# Antibody edits against a DUF952 domain protein, position by position

The target is a DUF952 domain-containing protein from Granulosicoccus, and the binder is an antibody Fv.

Target sequence: MSEIARIFHIAQSADILPLDQGKDYRCASLDTEGFIHCCDQRQLSGVVSRYYNENDAVQLMIIEVDKIEAPLILENTVGGAELFPHIYGPINASCIIDVVPFGIHSDERMGLFE

Starting design: VH: QVQLLQSGAELVRPGASVTLSCKASGYDFAKSWSHWVKQTPVRGLDWIGAFHPKSEATASNQKVKGRAILTADKSSSTAYMELRSLTSEDSAVYYCTRLGRDPEKRVWGTGTTVTVSS VL: DVLMTQTPLSLPVSLGGQASISCRSSQSLLDYEGDNALEWYLQKPGQSPKLLIYKASDRFSGVPDRFSGSGSGTDFTLKISRVETEDLGVYYCFQNLHVPFTFGGGTKLEIK

Predicted complex (target, then binder):
Amino acid sequence: MSEIARIFHIAQSADILPLDQGKDYRCASLDTEGFIHCCDQRQLSGVVSRYYNENDAVQLMIIEVDKIEAPLILENTVGGAELFPHIYGPINASCIIDVVPFGIHSDERMGLFE
Amino acid sequence: QVQLLQSGAELVRPGASVTLSCKASGYDFAKSWSHWVKQTPVRGLDWIGAFHPKSEATASNQKVKGRAILTADKSSSTAYMELRSLTSEDSAVYYCTRLGRDPEKRVWGTGTTVTVSS
Amino acid sequence: DVLMTQTPLSLPVSLGGQASISCRSSQSLLDYEGDNALEWYLQKPGQSPKLLIYKASDRFSGVPDRFSGSGSGTDFTLKISRVETEDLGVYYCFQNLHVPFTFGGGTKLEIK
């Protein structure tokens, strides 16, 4: 039996800073949609392709599924067939394994995608 | 011992750029946010922004958007702030500081005076 | 941006007297866990700011109990009983909930 051990979230830098102040992670989608958008490892390259043209201050948050405190639901809310993990609440700091650069500078991409 | 040692005073002309440095010791610099704070007699303390070396995450005050570039060198445990297109409004003392959630781990640098004069 | 309004700007006191400093924020500083993200700093002449109070009312290590913070949401107060010469300087409130983080304008405590 395979178990997804890790999921990923593309985060804005300003939303990450409150973690340093002891706050759980929140972003705008929690207010506008009620959940935080994530993906698994297999979905990551497709998500990266969609976000790479943003050329903004974003980071990749690596999340340990077993330690997530908010409800995690695998679903599709945009009308497609592919199911994506959604976290229905703030992301507790204790489940965040790492936050790494999500490079717009293609030569500086971490080996995370390849 | 935990400390932040800042570079010396800067005298610069309007329109130029300056880079301030802040060398950290005594803690895990790469995994800590480095914050920058401006101080003038008129406005007091103004938070400029923060940078996290490992994640390269950055956040800044919109008042300095595009003019303040925050970076770090993990190998030397040194935070940098470059201020571009300087005006007399940028004359101030600039502090670097660690402002993490554990109040026992907070520390302030010694401050760097920047004077912008023609 | 969250505006932090401190009053008074200057506060002369007698040694041994009491001082009270107000800080009002333009937005609530109460987080979703019920903690107030409000801090008080003292900056003495020629020195860097020093933390006095965090979470609105918790004294930092080594801060005398004559310093007390109170308030919640948008209205906060720092009180100093039995003012001593070492208490002189500029006091700032600071919020660390909303990015960008912001300071109050400062209150200068001085001897009459």

Every structure and every binding outcome here is computed by a prediction model; none has been measured in the laboratory. Residues are numbered sequentially along each chain shown, so numbers can differ from standard antibody schemes. H: and L: mark the binder's heavy and light chains; residues of the target are called the target's. Each candidate is compared with the incumbent, the best design so far.

## CDR-H3 beside D20 and Q21

The first candidate carries H:G100K + H:R101I, neighbors in CDR-H3. Predicted binding is far weaker, and the starting design remains the incumbent. There, H:G100 only just reaches the target's D20 and Q21, while H:R101 shares a backbone-to-backbone hydrogen bond with D20 and lies against Q21 and G22. The model finds no dependable placement for the variant. Lysine's long side chain may be too large where glycine had none, though the two edits cannot be separated.

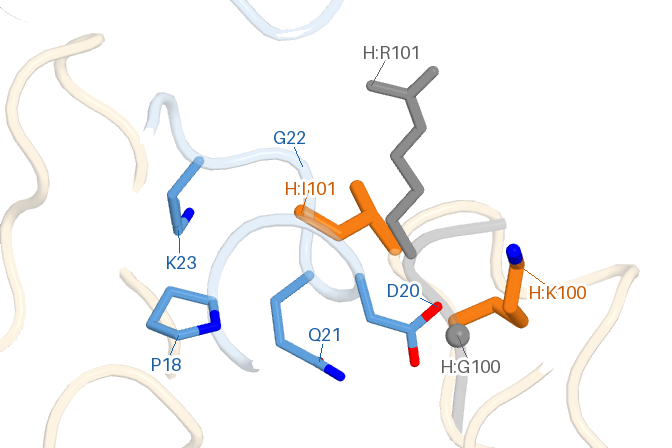
H:G100K and H:R101I, in orange over the gray original side chains, laid onto the earlier pose near the target's P18, D20, Q21, G22 and K23 in blue. Each close-up shows one of several predicted models, with close polar atoms joined by dashes; the text goes by what most predictions agree on, which may be fewer bonds.

## CDR-H2 and CDR-L3 around the I16 to P18 helix

Next comes H:S55M + L:V99R, one edit in CDR-H2 and one in CDR-L3. The prediction is again far weaker binding, so neither is kept. In the incumbent, H:S55 touches the target's V99 and makes a hydrogen bond to Q59 through its own backbone, while L:V99 sits against L17 and P18. No reliable pose emerges for the variant. A plausible cause is arginine's charge, a poor match for those two hydrophobic residues, but the methionine could also contribute.

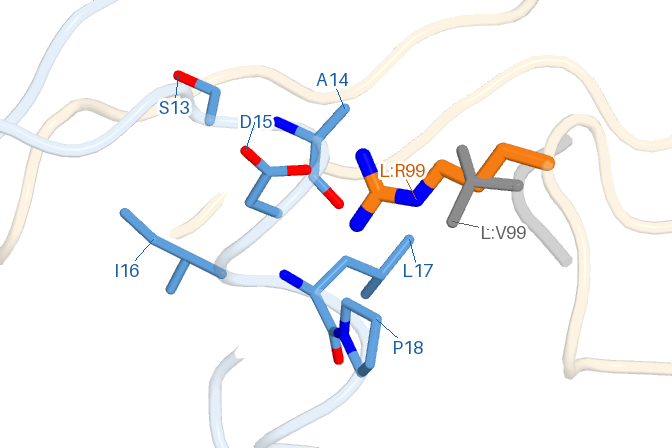
L:V99R laid onto the earlier pose, near the target's S13, A14, D15, I16, L17 and P18.

The following candidate is H:E56T + H:R106N. Predicted binding is weaker, and the incumbent stands. H:E56, in CDR-H2, rests on the target's P101; H:R106, at the far end of CDR-H3, makes only slight contact with Q21. The variant's position is too uncertain to read new contacts from. Threonine is shorter than glutamate and may cover P101 less well, but the pair leaves the blame unassigned.

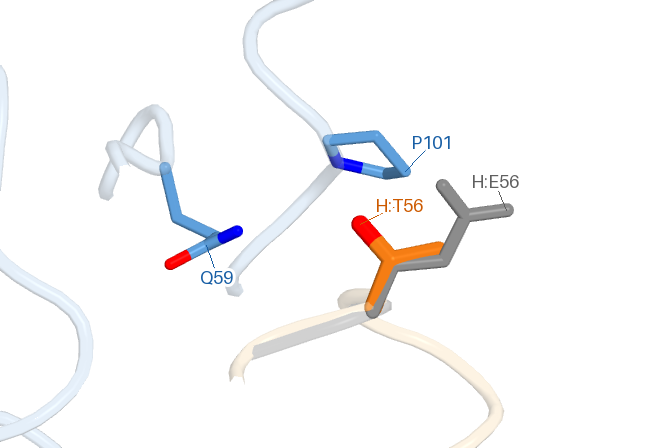
H:E56T laid onto the earlier pose, with the target's Q59 and P101.

H:W33L + H:K54Y changes CDR-H1 and CDR-H2 together. This one is predicted to bind far more weakly and is dropped. Before the edits, H:W33 spreads over the target's I16, L17 and D20, and H:K54 forms a salt bridge with D98. Afterwards the model cannot settle the binding pose. Leucine offers less surface than tryptophan, and tyrosine lacks lysine's positive charge, so either loss could matter.

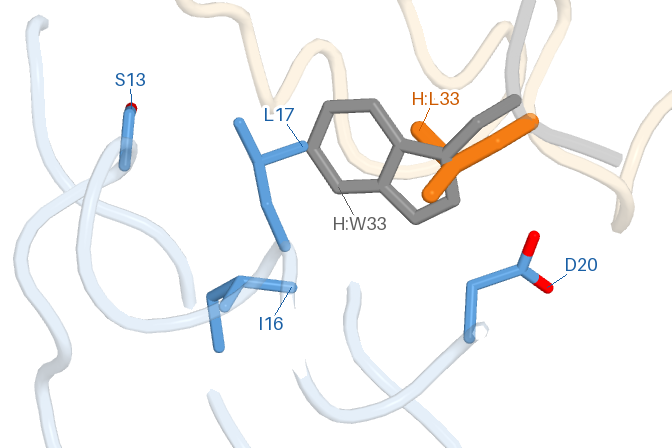
H:W33L near the target's S13, I16, L17 and D20.

In H:S55G + H:G100N, CDR-H2 loses a side chain and CDR-H3 gains one. The result is a far weaker prediction, and the incumbent is unchanged. Glycine at H:55 has no side chain to place against the target's V99. At H:100, asparagine adds bulk close to D20 and Q21, which may be as unwelcome as lysine was. With no trustworthy pose, the contacts cannot divide the loss between them.

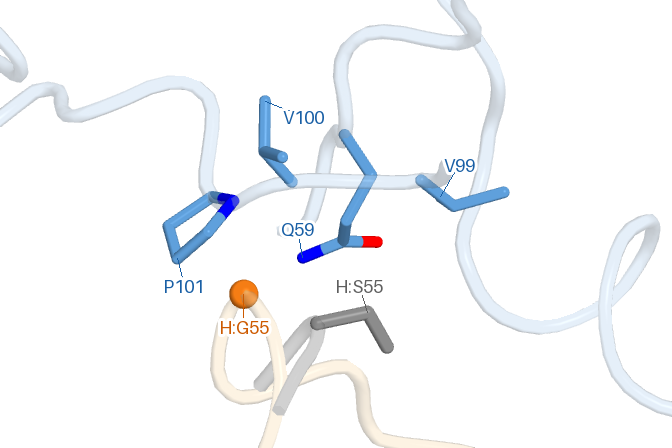
H:S55G laid onto the earlier pose, with the target's Q59, V99, V100 and P101.

L:V99K then stands alone, putting a lysine where CDR-L3 meets the target's L17 and P18. Predicted binding is far weaker, and valine stays. Because this is a single edit, the loss belongs to it. Valine is small and hydrophobic, like its surroundings; lysine is long and charged, which probably costs the contact. The variant has no well-defined pose to show where the lysine would go.

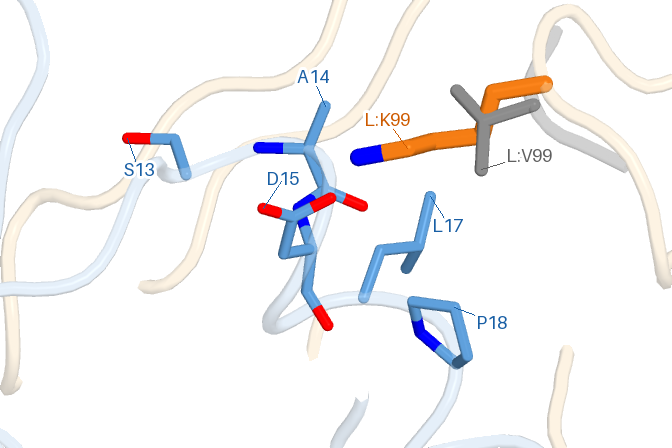
L:V99K laid onto the earlier pose, near the target's S13, A14, D15, L17 and P18.

## CDR-H3 and CDR-L1, from D20 to R26

The next candidate is H:R101Y + L:Y32D. Predicted binding is stronger, and both edits are carried forward. H:Y101 keeps everything H:R101 had: the backbone-to-backbone hydrogen bond with the target's D20 and the contact with Q21 and G22. The visible change is in CDR-L1, where L:Y32 lay against R26 and L:D32 now forms a salt bridge with it. Opposite charges probably help there, although L:D32 also comes near the acidic D24. The gain still belongs to the pair.

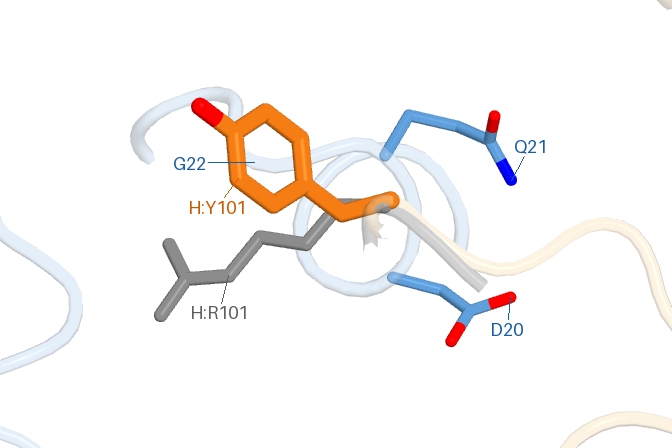
H:R101Y with the target's D20, Q21 and G22.

H:S55Y + H:L99H follows, in CDR-H2 and CDR-H3. It is predicted to bind more strongly than the incumbent, and both edits are kept. H:S55 touched only the target's V99; H:Y55 covers I16 as well. H:H99 retains the backbone hydrogen bond to Q21 and adds one from its side chain. Nearby, H:K54 gains a hydrogen bond to the backbone of V99. Tyrosine's larger aromatic surface and histidine's polarity both suit these contacts, but their shares of the gain are unknown.

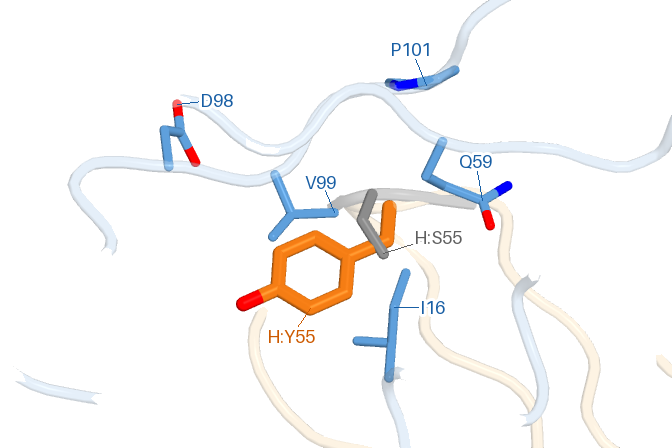
H:S55Y near the target's I16, Q59, D98, V99 and P101.

## CDR-H2 along Q59, V99 and P101

H:A30T + H:Y55I tests a different hydrophobic side chain at H:55. Predicted binding is about the same, so the incumbent keeps its tyrosine. H:30 has no steady contact with the target before or after. H:I55 still lies against V99 but leaves I16, and the hydrogen bond from H:K54 to the backbone of V99 disappears. Isoleucine's hydrophobic character may make up for part of that, though the contacts alone would not foretell an even result.

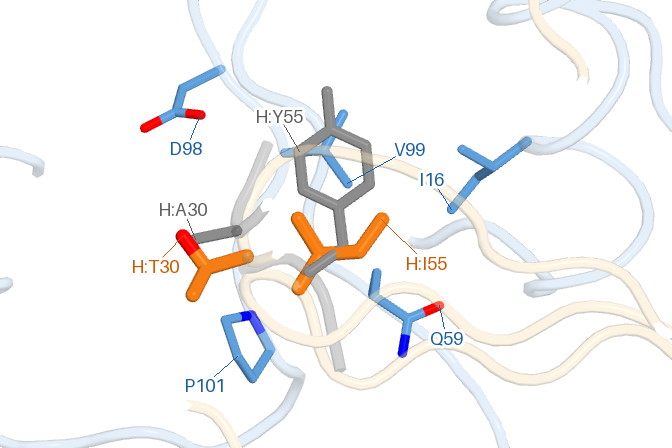
H:Y55I and H:A30T, with the target's I16, Q59, D98, V99 and P101.

H:E56M + L:V99S returns to two earlier positions. The outcome is far weaker predicted binding, and neither edit is retained. H:M56 preserves both of glutamate's contacts, the backbone hydrogen bond to the target's Q59 and the packing against P101. L:S99, however, leaves L17 and P18 and touches A14 instead. Serine is smaller and more polar than valine, which probably suits this hydrophobic spot less. The contacts point to L:99, but the pairing keeps that from being certain.

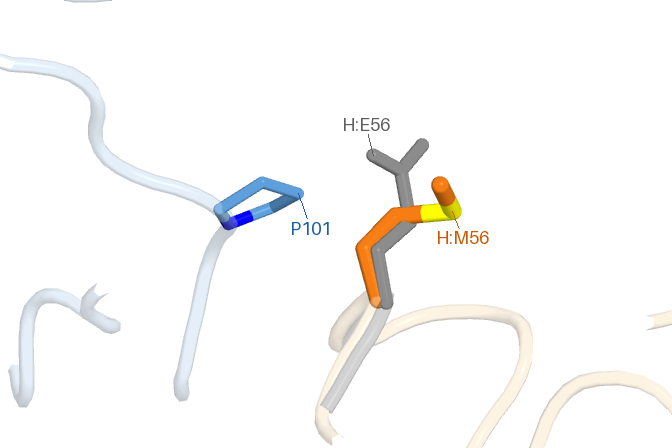
H:E56M with the target's P101.

H:A57N is a single edit in the middle of CDR-H2. Predicted binding is far weaker, and alanine remains. H:A57 nestles against the target's S13 and Q59, and with asparagine the model no longer gives a clear pose. The simplest reading is size: the asparagine side chain is larger than alanine's and may not fit in the same space.

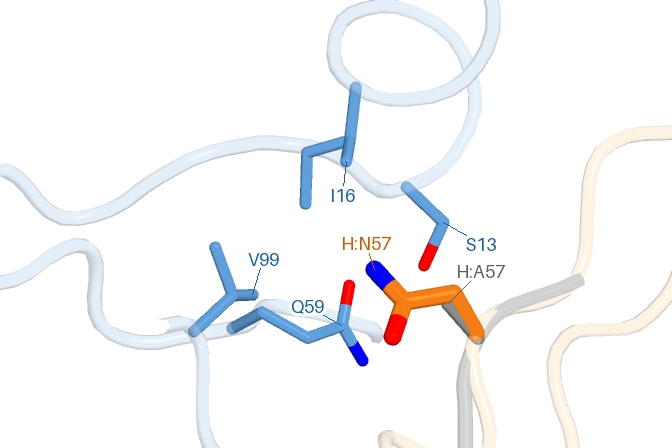
H:A57N laid onto the earlier pose, with the target's S13, I16, Q59 and V99.

## CDR-H2 together with CDR-H1 and CDR-L3

The candidate H:Y55F + L:N96D pairs a subtle change in CDR-H2 with a new charge in CDR-L3. It is predicted to bind far more weakly, and the incumbent holds. H:F55 keeps tyrosine's contacts with the target's I16 and V99. L:N96 had a hydrogen bond to Q21 and lay against it; L:D96 hardly reaches it. Contacts from H:A50, H:K54 and H:H99 are lost too. Asparagine's uncharged polar group may suit Q21 better than aspartate's negative charge, but the phenylalanine is not cleared.

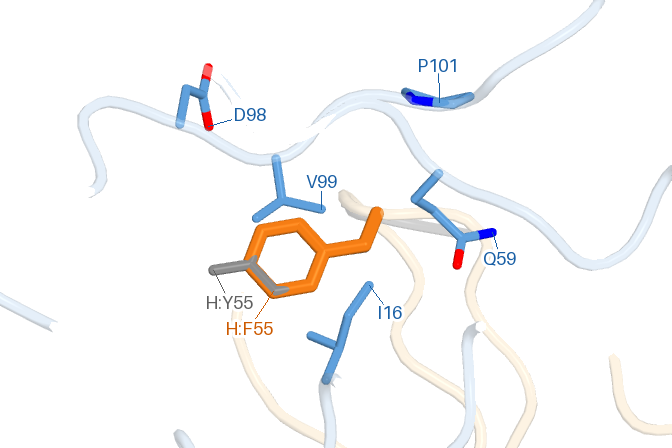
H:Y55F near the target's I16, Q59, D98, V99 and P101.

H:H35I + H:A59F alters CDR-H1 and CDR-H2. The predicted binding is far weaker, so both original residues stay. H:H35 lies against the target's L17, and H:A59 fits beside A14 and L17. The variant cannot be placed with confidence. Phenylalanine is much bulkier than alanine and may crowd the helix, while the effect of isoleucine at H:35 cannot be told apart.

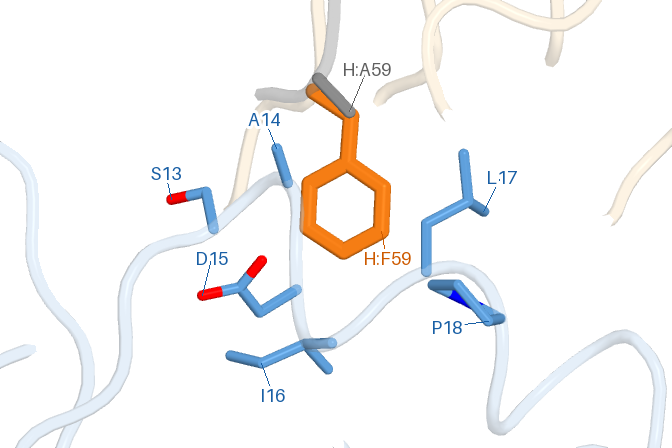
H:A59F laid onto the earlier pose, near the target's S13, A14, D15, I16, L17 and P18.

With H:K54L + H:Y55H, two adjacent CDR-H2 residues change. Predicted binding is weaker, and the incumbent remains. H:K54 had a salt bridge with the target's D98 and a hydrogen bond to the backbone of V99; H:L54 has no steady contact. H:H55 bonds to the backbone of V99 but no longer touches I16. Losing lysine's charge opposite D98 is a likely cost, shared in unknown measure with the loss of tyrosine.

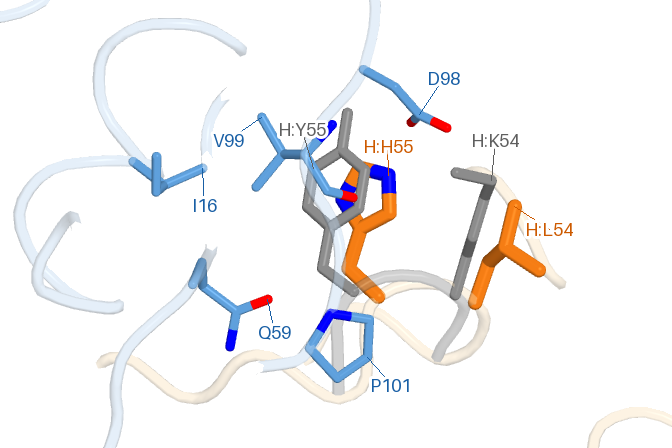
H:Y55H and H:K54L, with the target's I16, Q59, D98, V99 and P101.

## CDR-H2 and CDR-H3 on either side of L17

H:A59V + H:Y101P comes next. Predicted binding is essentially unchanged, and the incumbent is kept. H:V59 holds alanine's contacts with the target's A14 and L17 and adds S13. H:P101 gives up the backbone bond with D20 and the contact with Q21 and G22, touching D20 alone, while H:G100 takes up a backbone-to-backbone bond with D20. Valine's modest hydrophobic bulk may offset some losses, but a balance between the two edits is only a guess.

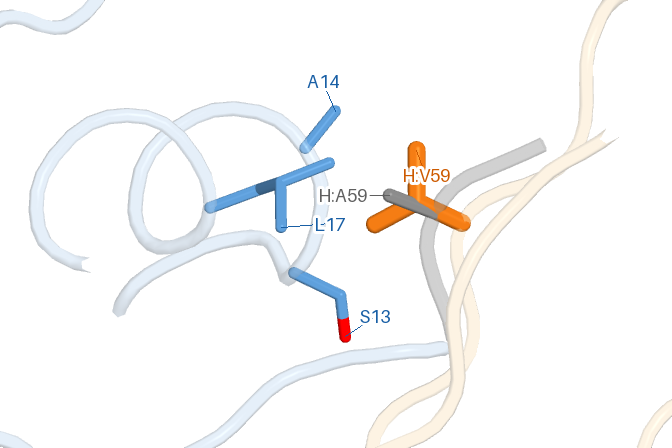
H:A59V with the target's S13, A14 and L17.

## The light chain at Q21 and D24

L:N96W is a single edit in CDR-L3. Predicted binding is far weaker, and asparagine stays. L:N96 supplies a hydrogen bond to the target's Q21 and lies against it. Tryptophan is far larger and mostly hydrophobic, so it probably neither fits nor replaces that polar contact. The model offers no firm pose for it.

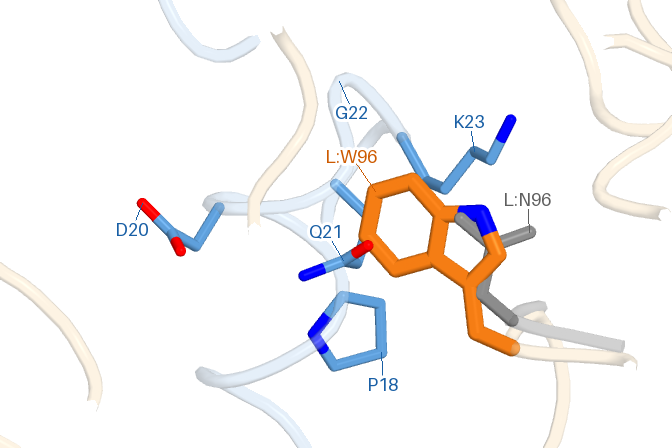
L:N96W laid onto the earlier pose, near the target's P18, D20, Q21, G22 and K23.

L:E33H, also alone, swaps an acidic residue in CDR-L1 for histidine. Predicted binding is stronger, and the edit is carried forward. L:E33 sat close to the target's D24, two negative charges side by side. L:H33 instead forms a hydrogen bond to D24 and lies against it. Relief of that repulsion, together with the new bond, is the likely reason.

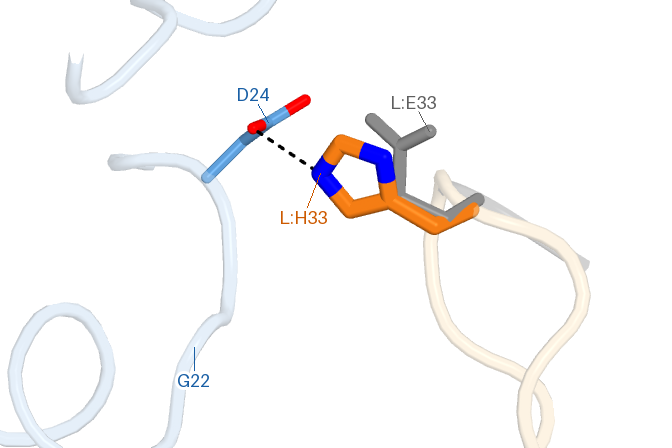
L:E33H with the target's G22 and D24.

## The overall best

The last candidate is the overall best: the starting design plus H:R101Y, L:Y32D, H:S55Y, H:L99H and L:E33H. Its predicted binding is far stronger than the starting design's.

Final design: VH: QVQLLQSGAELVRPGASVTLSCKASGYDFAKSWSHWVKQTPVRGLDWIGAFHPKYEATASNQKVKGRAILTADKSSSTAYMELRSLTSEDSAVYYCTRHGYDPEKRVWGTGTTVTVSS VL: DVLMTQTPLSLPVSLGGQASISCRSSQSLLDDHGDNALEWYLQKPGQSPKLLIYKASDRFSGVPDRFSGSGSGTDFTLKISRVETEDLGVYYCFQNLHVPFTFGGGTKLEIK

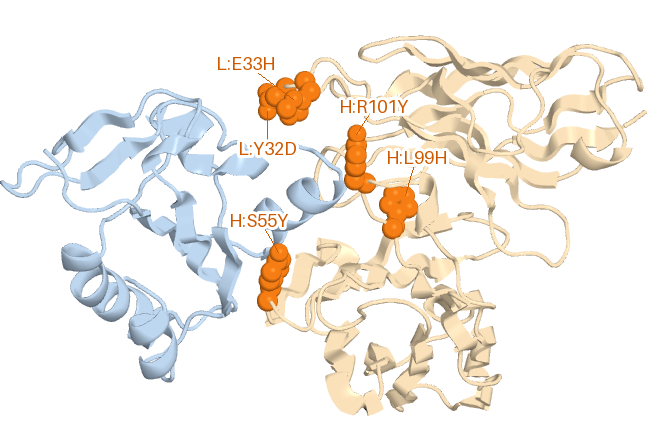
The whole final complex, target in pale blue and binder in pale orange, with the side chains that differ from the start as orange spheres.

## What this target wants from a binder

The predictions favor a hydrophobic center with polar and charged contacts around it. At the center, the target's I16, L17 and P18 meet H:W33, H:H35 and L:V99. L:99 is the clearest case: lysine alone is far worse there, and arginine and serine each appear in far weaker pairs. Keep it small and hydrophobic. Keeping H:W33 and H:H35 is also favored, though each was changed only alongside another residue.

In CDR-H2, H:57 should stay small, since asparagine alone is costly. H:59 seems to accept valine but perhaps not phenylalanine, both seen only in pairs. H:55 favors a side chain that covers V99, and ideally I16: tyrosine is in the best design and isoleucine holds level, while phenylalanine remains unresolved. A positive charge at H:54 suits D98. Glutamate at H:56 is the safe choice, not a proven need.

Around the edge, L:96 should remain asparagine to meet Q21, and histidine at H:99 appears to help at the same residue. Glycine is favored at H:100, where both larger replacements sit in far weaker pairs. H:101 is more permissive, with tyrosine the choice in the best design. In CDR-L1, histidine at L:33 suits the acidic D24, and aspartate at L:32 can pair with R26.

Above all, the predictions advise against charge beside L17 and P18, bulk at H:57 or L:96, and an acidic residue at L:33 facing D24.